# Reading a minibinder interface on a treble-clef zinc-finger protein

The binder covered a patch of target strands and their adjoining loops, together with the arginine-rich face of a helix. This surface belongs to the elongation factor G-binding protein C-terminal treble-clef zinc-finger domain-containing protein from Nocardiaceae.

Target sequence: MRHPTKTEIMSSLVNSSRNKAKSMSFPNNFDEVQWSDRDFYGWIDPRASHRAYLVTDHRSELVAVEFRVAAVDPIRTRGVMCNLCRSMRRSGEAALFTAQKAGPAGKAANSVGTYICVDFDCSLYVRNAKPLSDPQPERSLLSETRIENLRRRLDGFLTRIVGASSAGR

Starting binder, 79 residues: MSFSEYLRIAERALRRARREAEDSDEPTVFEFAPKLRAFRNSLDIGELLEYLLIENPDFDFDFEFKKDGNVTLYAVLYR

Predicted starting complex, target first:
Amino acid sequence: MRHPTKTEIMSSLVNSSRNKAKSMSFPNNFDEVQWSDRDFYGWIDPRASHRAYLVTDHRSELVAVEFRVAAVDPIRTRGVMCNLCRSMRRSGEAALFTAQKAGPAGKAANSVGTYICVDFDCSLYVRNAKPLSDPQPERSLLSETRIENLRRRLDGFLTRIVGASSAGR
Amino acid sequence: MSFSEYLRIAERALRRARREAEDSDEPTVFEFAPKLRAFRNSLDIGELLEYLLIENPDFDFDFEFKKDGNVTLYAVLYR
Repeated sequence: MRHPTKTEIMSSLVNSSRNKAKSMSFPNNFDEVQWSDRDFYGWIDPRASHRAYLVTDHRSELVAVEFRVAAVDPIRTRGVMCNLCRSMRRSGEAALFTAQKAGPAGKAANSVGTYICVDFDCSLYVRNAKPLSDPQPERSLLSETRIENLRRRLDGFLTRIVGASSAGR
Repeated sequence: MSFSEYLRIAERALRRARREAEDSDEPTVFEFAPKLRAFRNSLDIGELLEYLLIENPDFDFDFEFKKDGNVTLYAVLYR
């Protein structure tokens, strides 16, 4: 995707108020991000470990989403699968992220959630640009197929957050 | 409801969704969970999703948290 500025990202939040957007913190390495290798970029707020953000081009528009990050259950010893890239992750390497829906559904306190890699490197995993230590369920699929699947799952997830106003359904 | 009972209901619904998709060129969207409470103490949604994803790689799954504390699981089959 193209490289957005911090100001563009703050202005593109769909599920947060303008006042809350001013409290966004960016990672120290934000200026080093390789946007061309990514379908999306995300980070956990370095000042607030229970908040996270995801930025992508959704239906030709820059969209940013604020998440709550669920605490990892301390008795869970097994890994969890990232729902976006289908990578099998060790305990703590993927978490439940929940986003308040935009518009009137958000006023009803409805939220959409899924499991995402906490490093937000899903685009690199499906491209085989960053290694995973454990056997992977989609290891027999071509990288191109895994990229297409990631993009489809991301689009579906974001559509549930943004609603039908931009794309219909 | 126990995890095993919920999983059996989910798998039955997914078999139905596959049969319905045989006659369609469009994605089949299927809401198949009875409203689950997002149970902090009785059902690990992550464990349910992991099982469903491994056994059903042809589906995408999402869930929605409702104001009343219920969780709806959505399944989408692409053909």

The binder's second strand paired with the target backbone at S111 and G113. Its second helix lay against target M81, M88 and Y115, while its third strand and tail reached target R160 and R152. All structures here, and every gain, loss or tie, were computed rather than measured.

Each mutant was made from the incumbent, the best design up to that point. Changed residues always belong to the binder.

## 1. D60->K

Consider D60->K, on the second strand, where the aspartate formed salt bridges with target R86, R152 and R153. Relative to the starting design, predicted affinity was sharply lowered. The mutant could not be placed reliably, probably because lysine brought a positive charge into a cluster of arginines.

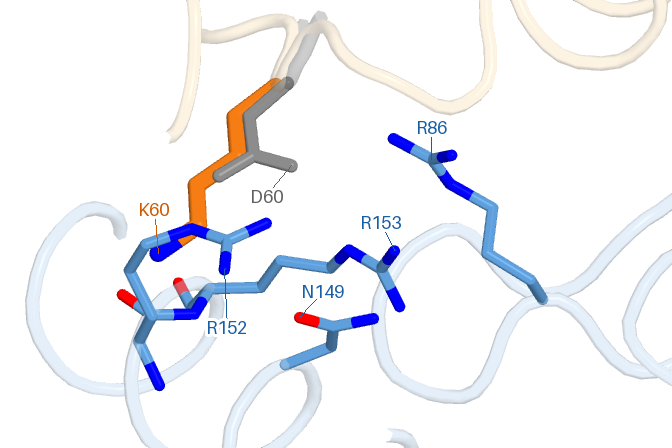
D60->K laid onto the earlier pose, with the old side chain gray, the new one orange, and target R86, R152 and R153 blue. Here and below, any dashes link polar atoms that lie close in one sampled model; only those that persist from model to model count as bonds in the text.

## 2. E64->F

Binder E64 lay against target K101 in a salt bridge. In the E64->F mutant, the modelled interaction was roughly preserved, and the incumbent stayed. The ring settled against target V112 and R160, and binder E50 gained a salt bridge with target R78. These contacts may have offset the lost charge pair.

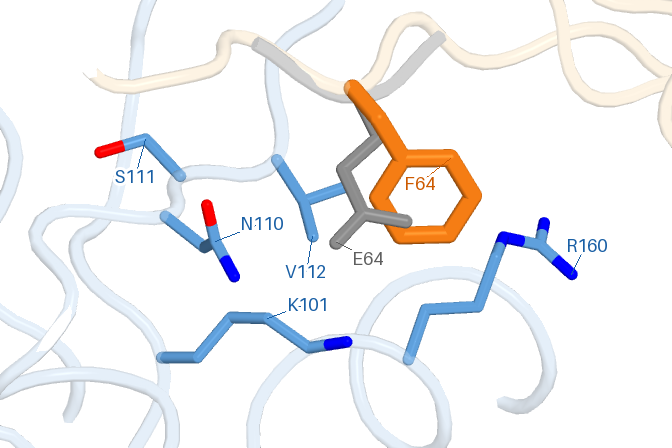
E64->F beside target K101, V112 and R160.

## 3. F63->Y, K66->R, Y78->E

Binder F63 paired its backbone with target G113, K66 grazed target N110, and Y78 leaned on target R152. Together, the substitutions reduced predicted affinity. No dependable binding geometry emerged, so the added hydroxyl at 63, the arginine at 66 and the lost ring at 78 could not be judged separately.

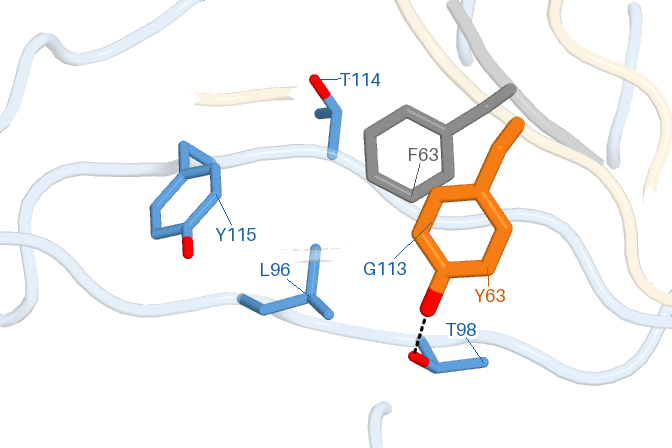
F63->Y among target L96, T98, G113 and Y115.

## 4. D62->K

Consider D62->K, which replaced a second-strand aspartate that touched target F157 and formed a salt bridge with target R160. Computed affinity fell far below the incumbent's. The binder's placement became uncertain, and the likely cause was that attraction to R160 had turned into repulsion.

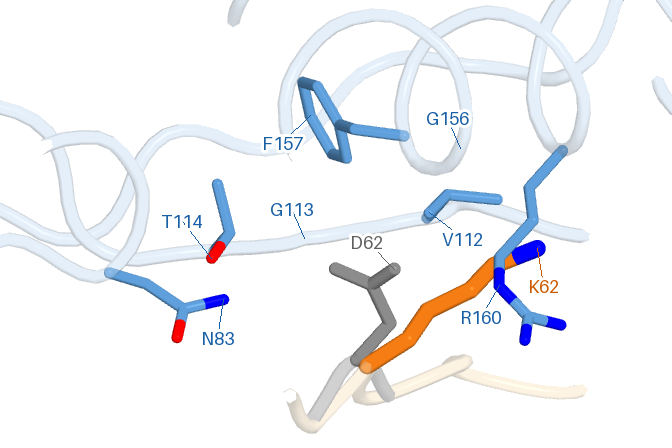
D62->K laid onto the earlier pose, near target N83, F157 and R160.

## 5. D60->E

This change kept the charge that D60 presented to target R86, R152 and R153, but added a methylene. In the D60->E mutant, the predicted interaction was weakened, with no convincing pose. Negative charge alone was apparently insufficient, and the longer side chain may have fitted poorly among the arginines.

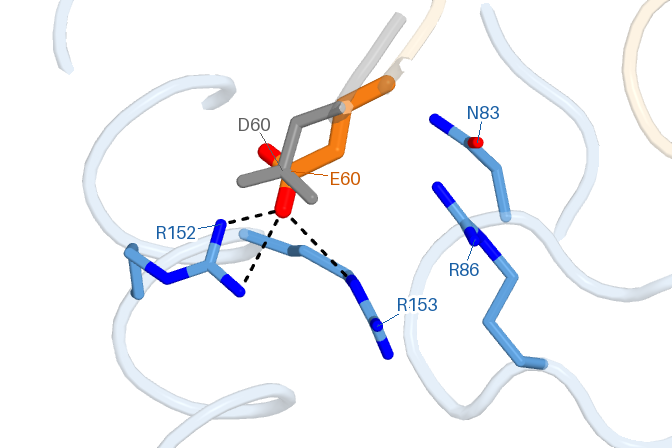
D60->E with target N83, R86, R152 and R153.

## 6. I45->D, P57->G, D60->H

Binder I45, in the second helix, brushed target Y115, loop residue P57 brushed target R86, and D60 engaged the arginine cluster. The combined substitutions reduced expected affinity and left the complex ill defined. Histidine may have been too bulky at 60, though an acid in the helix or a looser loop could also have contributed.

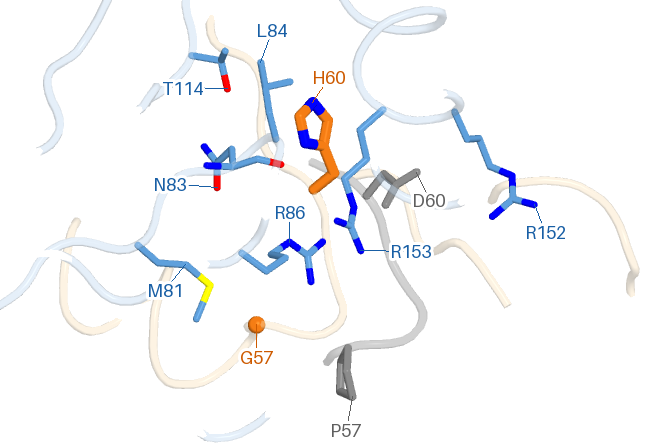
D60->H and P57->G near target N83, R86, R152 and R153.

## 7. F63->S

Consider F63->S, at the residue that rested on target G113 and hydrogen-bonded to it, backbone to backbone. Predicted affinity was greatly lowered, and the binder found no trustworthy placement. Serine can make the same backbone bonds, so I suspect the ring was needed to fill the interface or to support the binder's own strand.

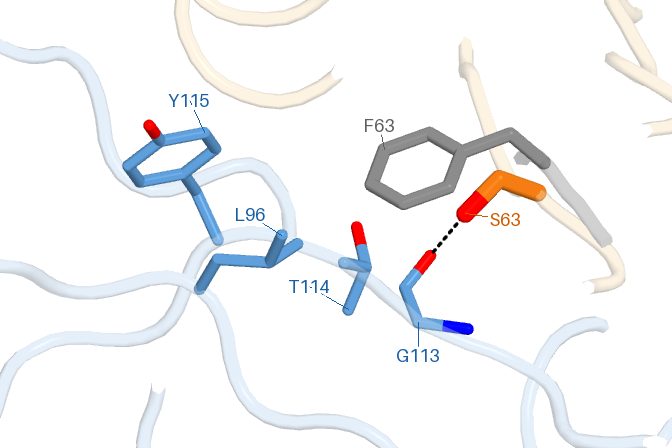
F63->S against target L96, G113, T114 and Y115.

## 8. V29->E

Binder V29, on the first strand, had no consistent contact with the target. In the V29->E mutant, the modelled interaction was strengthened, and this became the incumbent. The glutamate formed a salt bridge with target R160, while binder E50 gained one with target R78. An unused position had probably come within reach of a complementary charge.

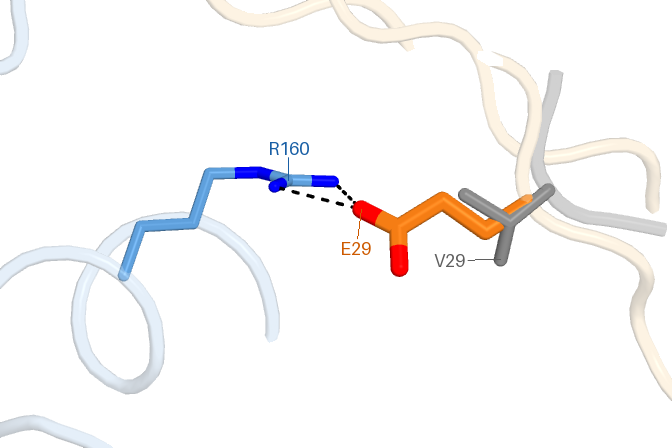
V29->E next to target R160.

## 9. G46->R, D60->S, F61->L

Binder G46, in the second helix, hydrogen-bonded through its backbone to target Y115, and F61 did likewise to target N83. D60 held the arginine cluster. These substitutions enhanced predicted affinity, and all three were carried forward with E29.

R46 lay along target A70 and L96, bonded to the backbone of target A71 and kept the Y115 bond, despite the like charge of target R76 nearby. S60 gave up the salt bridges but hydrogen-bonded to target N83 and still touched target R153. The L61 backbone bonded to target N83 and T114. Binder E50 lost target R78 and engaged target Y115, which binder L49 released.

No single change could be credited from this mutant alone. It did show that an acid at 60 was dispensable in this setting, perhaps because serine is also short and polar.

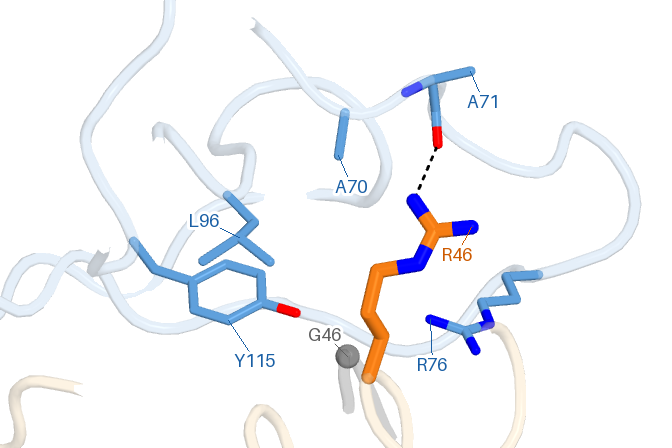
G46->R with the old binder laid onto the new pose, among target A70, A71, R76, L96 and Y115.

## 10. Y78->F

Consider Y78->F, in the binder's tail, where tyrosine contacted target R152 and R153 and hydrogen-bonded to the R152 backbone. Relative to the incumbent, predicted affinity was raised, and the change was kept. Phenylalanine retained both arginines and added target N149. Binder P27 also met target R152, and binder E64 met target V112. Without its hydroxyl, the ring may have been free to sit more snugly against the helix.

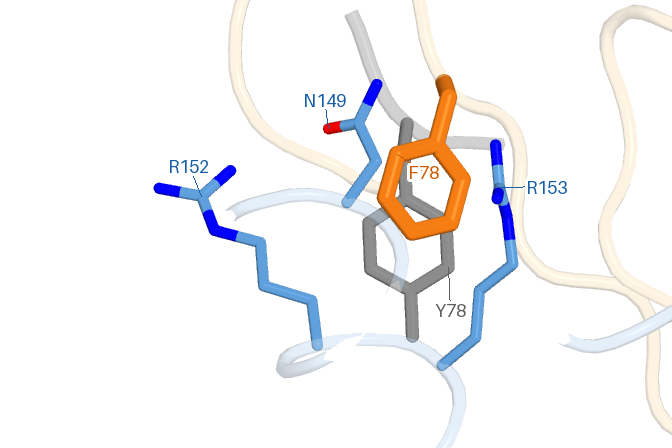
Y78->F against target N149, R152 and R153.

## 11. D62->K, Y74->E, F78->S

All three residues faced the target helix. Binder D62 touched target F157 and bonded to target R160 and N83, Y74 rested on R160, and F78 covered target N149, R152 and R153. In this mutant, the computed interaction was severely weakened, and no reliable pose remained. D62->K had already been costly alone, and removing two rings may have compounded the damage.

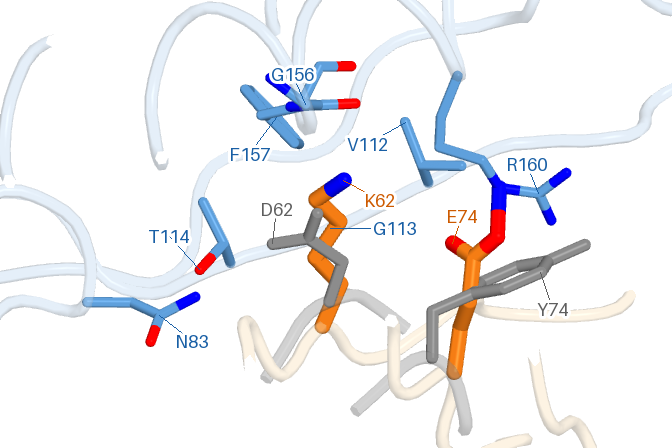
D62->K and Y74->E near target N83, F157 and R160.

## 12. R46->H, F65->M, K66->R

Binder R46 engaged target A70, A71, L96 and Y115. F65 sat on target L96 and T98 while pairing with the target S111 backbone, and K66 skimmed target N110. The substitutions greatly reduced predicted affinity.

H46 kept only L96, M65 kept only the backbone pairing, and R66 leaned on N110. Among other shifts, binder E50 lost its hydrogen bond to target Y115. Thinner packing at both 46 and 65 seemed a plausible cause, though neither was isolated.

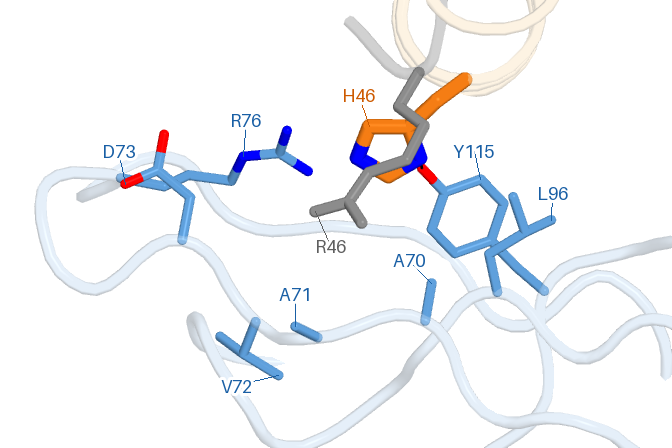
R46->H beside target A70, A71, L96 and Y115.

## 13. V76->S

Consider V76->S, at a third-strand valine that only grazed target R160. Modelled affinity was lowered relative to the incumbent. Serine grazed R160 just as lightly, so the local contacts did not explain the result. Hydrogen bonds were lost elsewhere, from binder R46 to target Y115 and from binder E64 to target N110. Valine favors strands and may have steadied the binder's sheet.

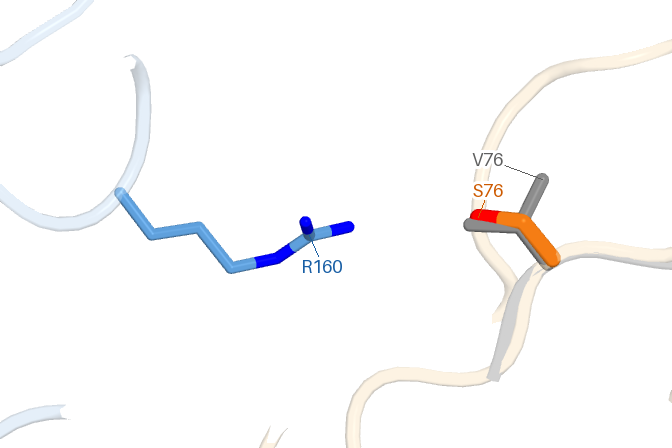
V76->S near target R160.

## 14. R46->G

This reversion removed the side chain that reached target A70, A71 and L96, leaving binder S60 and L61 in place. In the R46->G mutant, the predicted interaction was weakened. Glycine retained only the backbone bond to target Y115. The arginine thus appeared to contribute in its own right, probably through its contacts and perhaps also by stabilizing the helix.

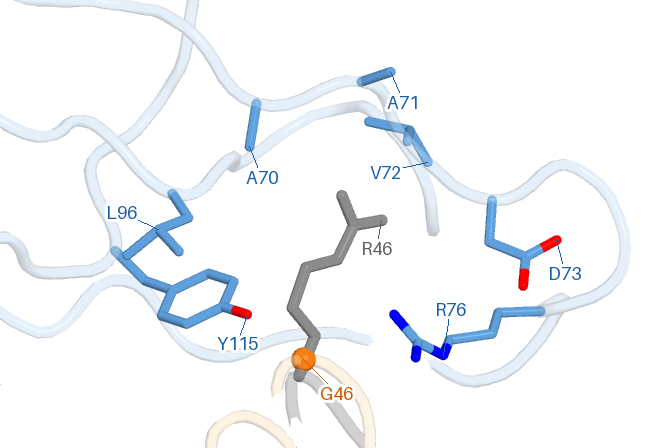
R46->G with target A70, A71, R76, L96 and Y115.

## 15. L53->N

Binder L53, in the second helix, nestled against target N83 and Y115, with a backbone hydrogen bond to target R86. The L53->N substitution sharply reduced expected affinity. Asparagine added hydrogen bonds to R86 and the target M81 backbone, but the packing disappeared, as did the bonds from binder E50 to target Y115 and binder E64 to target N110. The new bonds probably could not repay the lost hydrophobic contact and the cost of desolvating an amide.

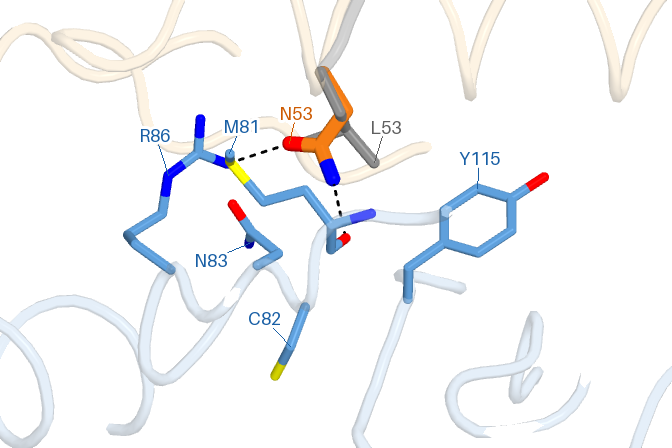
L53->N among target M81, N83, R86 and Y115.

## 16. F59->Q, F63->L, E64->K

Consider these three changes along the second strand. Binder F59 lightly touched target N83 and R86, F63 paired with target G113 and contacted target T114 and Y115, and E64 engaged target K101, N110 and V112. Predicted affinity fell far below the incumbent's.

The binder adopted a different pose. L63 paired with target S111, K64 touched only N110, and Q59 brushed N83 and Y115. Losing the ring at 63 or reversing the charge beside K101 could have displaced the strand.

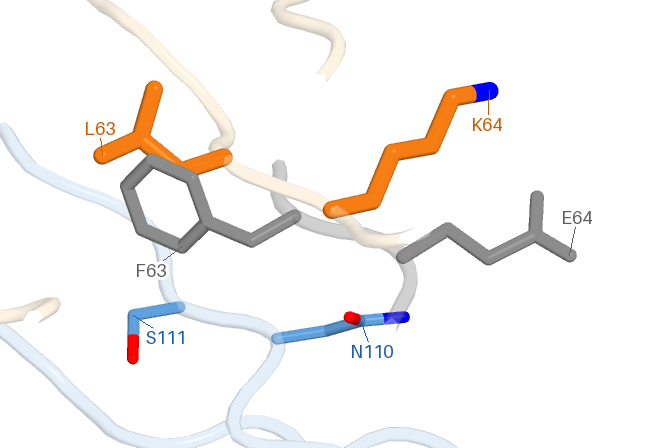
F63->L and E64->K with the old binder laid onto the new pose, near target N110 and S111.

## 17. R46->F

Binder R46 spanned target A70 and L96 and bonded to target A71 and Y115. In the R46->F mutant, the modelled interaction was weakened. Phenylalanine kept L96 and the backbone bond to Y115 but lost A70 and A71. Bulk alone apparently could not replace arginine's reach and hydrogen-bonding tip.

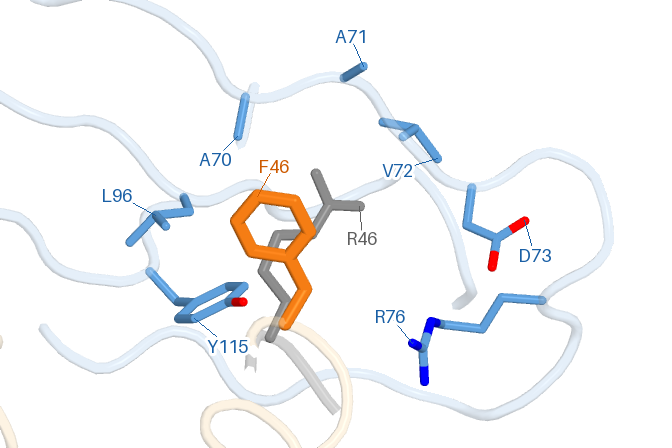
R46->F beside target A70, A71, L96 and Y115.

## 18. F78->V

Binder F78 lay across target N149, R152 and R153. The F78->V substitution reduced predicted affinity. Valine kept N149 and R153 but missed R152, as did binder P27, and binder E29 lost its salt bridge with target R160. The smaller side chain probably covered too little of the helix to hold this flank in place.

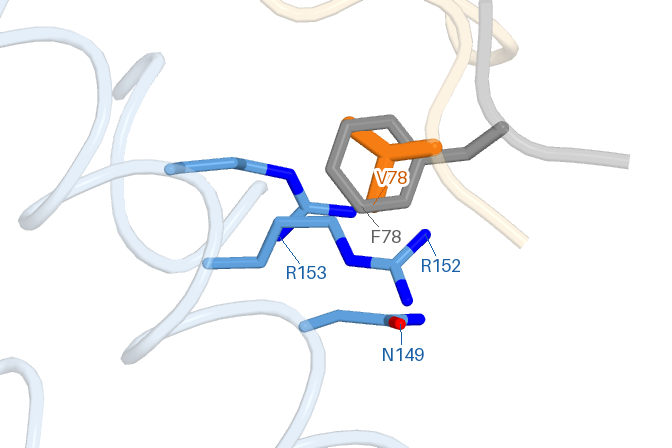
F78->V against target N149, R152 and R153.

## The final design and what the target wants

The best design was mutant 10, carrying V29->E, G46->R, D60->S, F61->L and Y78->F. It was predicted to bind far better than the start, with a confidently modelled interface.

Final sequence: MSFSEYLRIAERALRRARREAEDSDEPTEFEFAPKLRAFRNSLDIRELLEYLLIENPDFSLDFEFKKDGNVTLYAVLFR

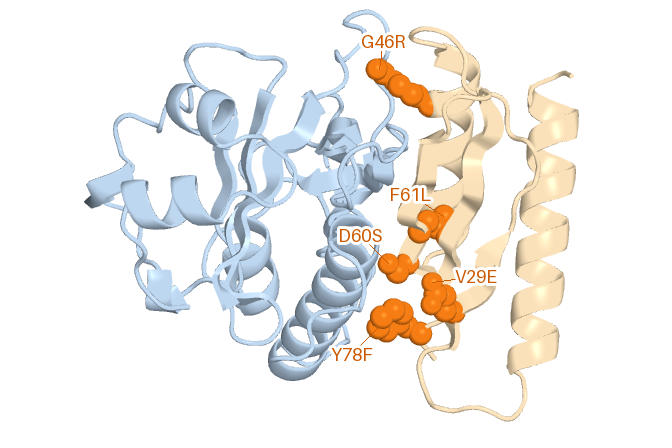
The whole final complex, with the target pale blue, the binder pale orange, and side chains that differ from the start as orange spheres.

The predictions favored a binder strand paired with target S111 and G113 and carrying phenylalanines at 63 and 65, although only 63 was tested alone. On the binder's second helix, they favored a hydrophobic leucine at 53 and an arginine at 46, long enough to cross target L96 and bond to the target A71 backbone.

Toward the target's basic helix, the models preferred acids at binder 29 and 62 around target R160, where binder Y74 also lay. At 78, phenylalanine did better than tyrosine or valine. Position 60 seemed to suit a short polar residue, aspartate or serine, while 64 accepted either glutamate or phenylalanine.

The predictions argued against lysine at 60 or 62, longer side chains at 60, and small polar replacements for binder L53, F63 or V76, even where the replacement added hydrogen bonds or the original hardly met the target.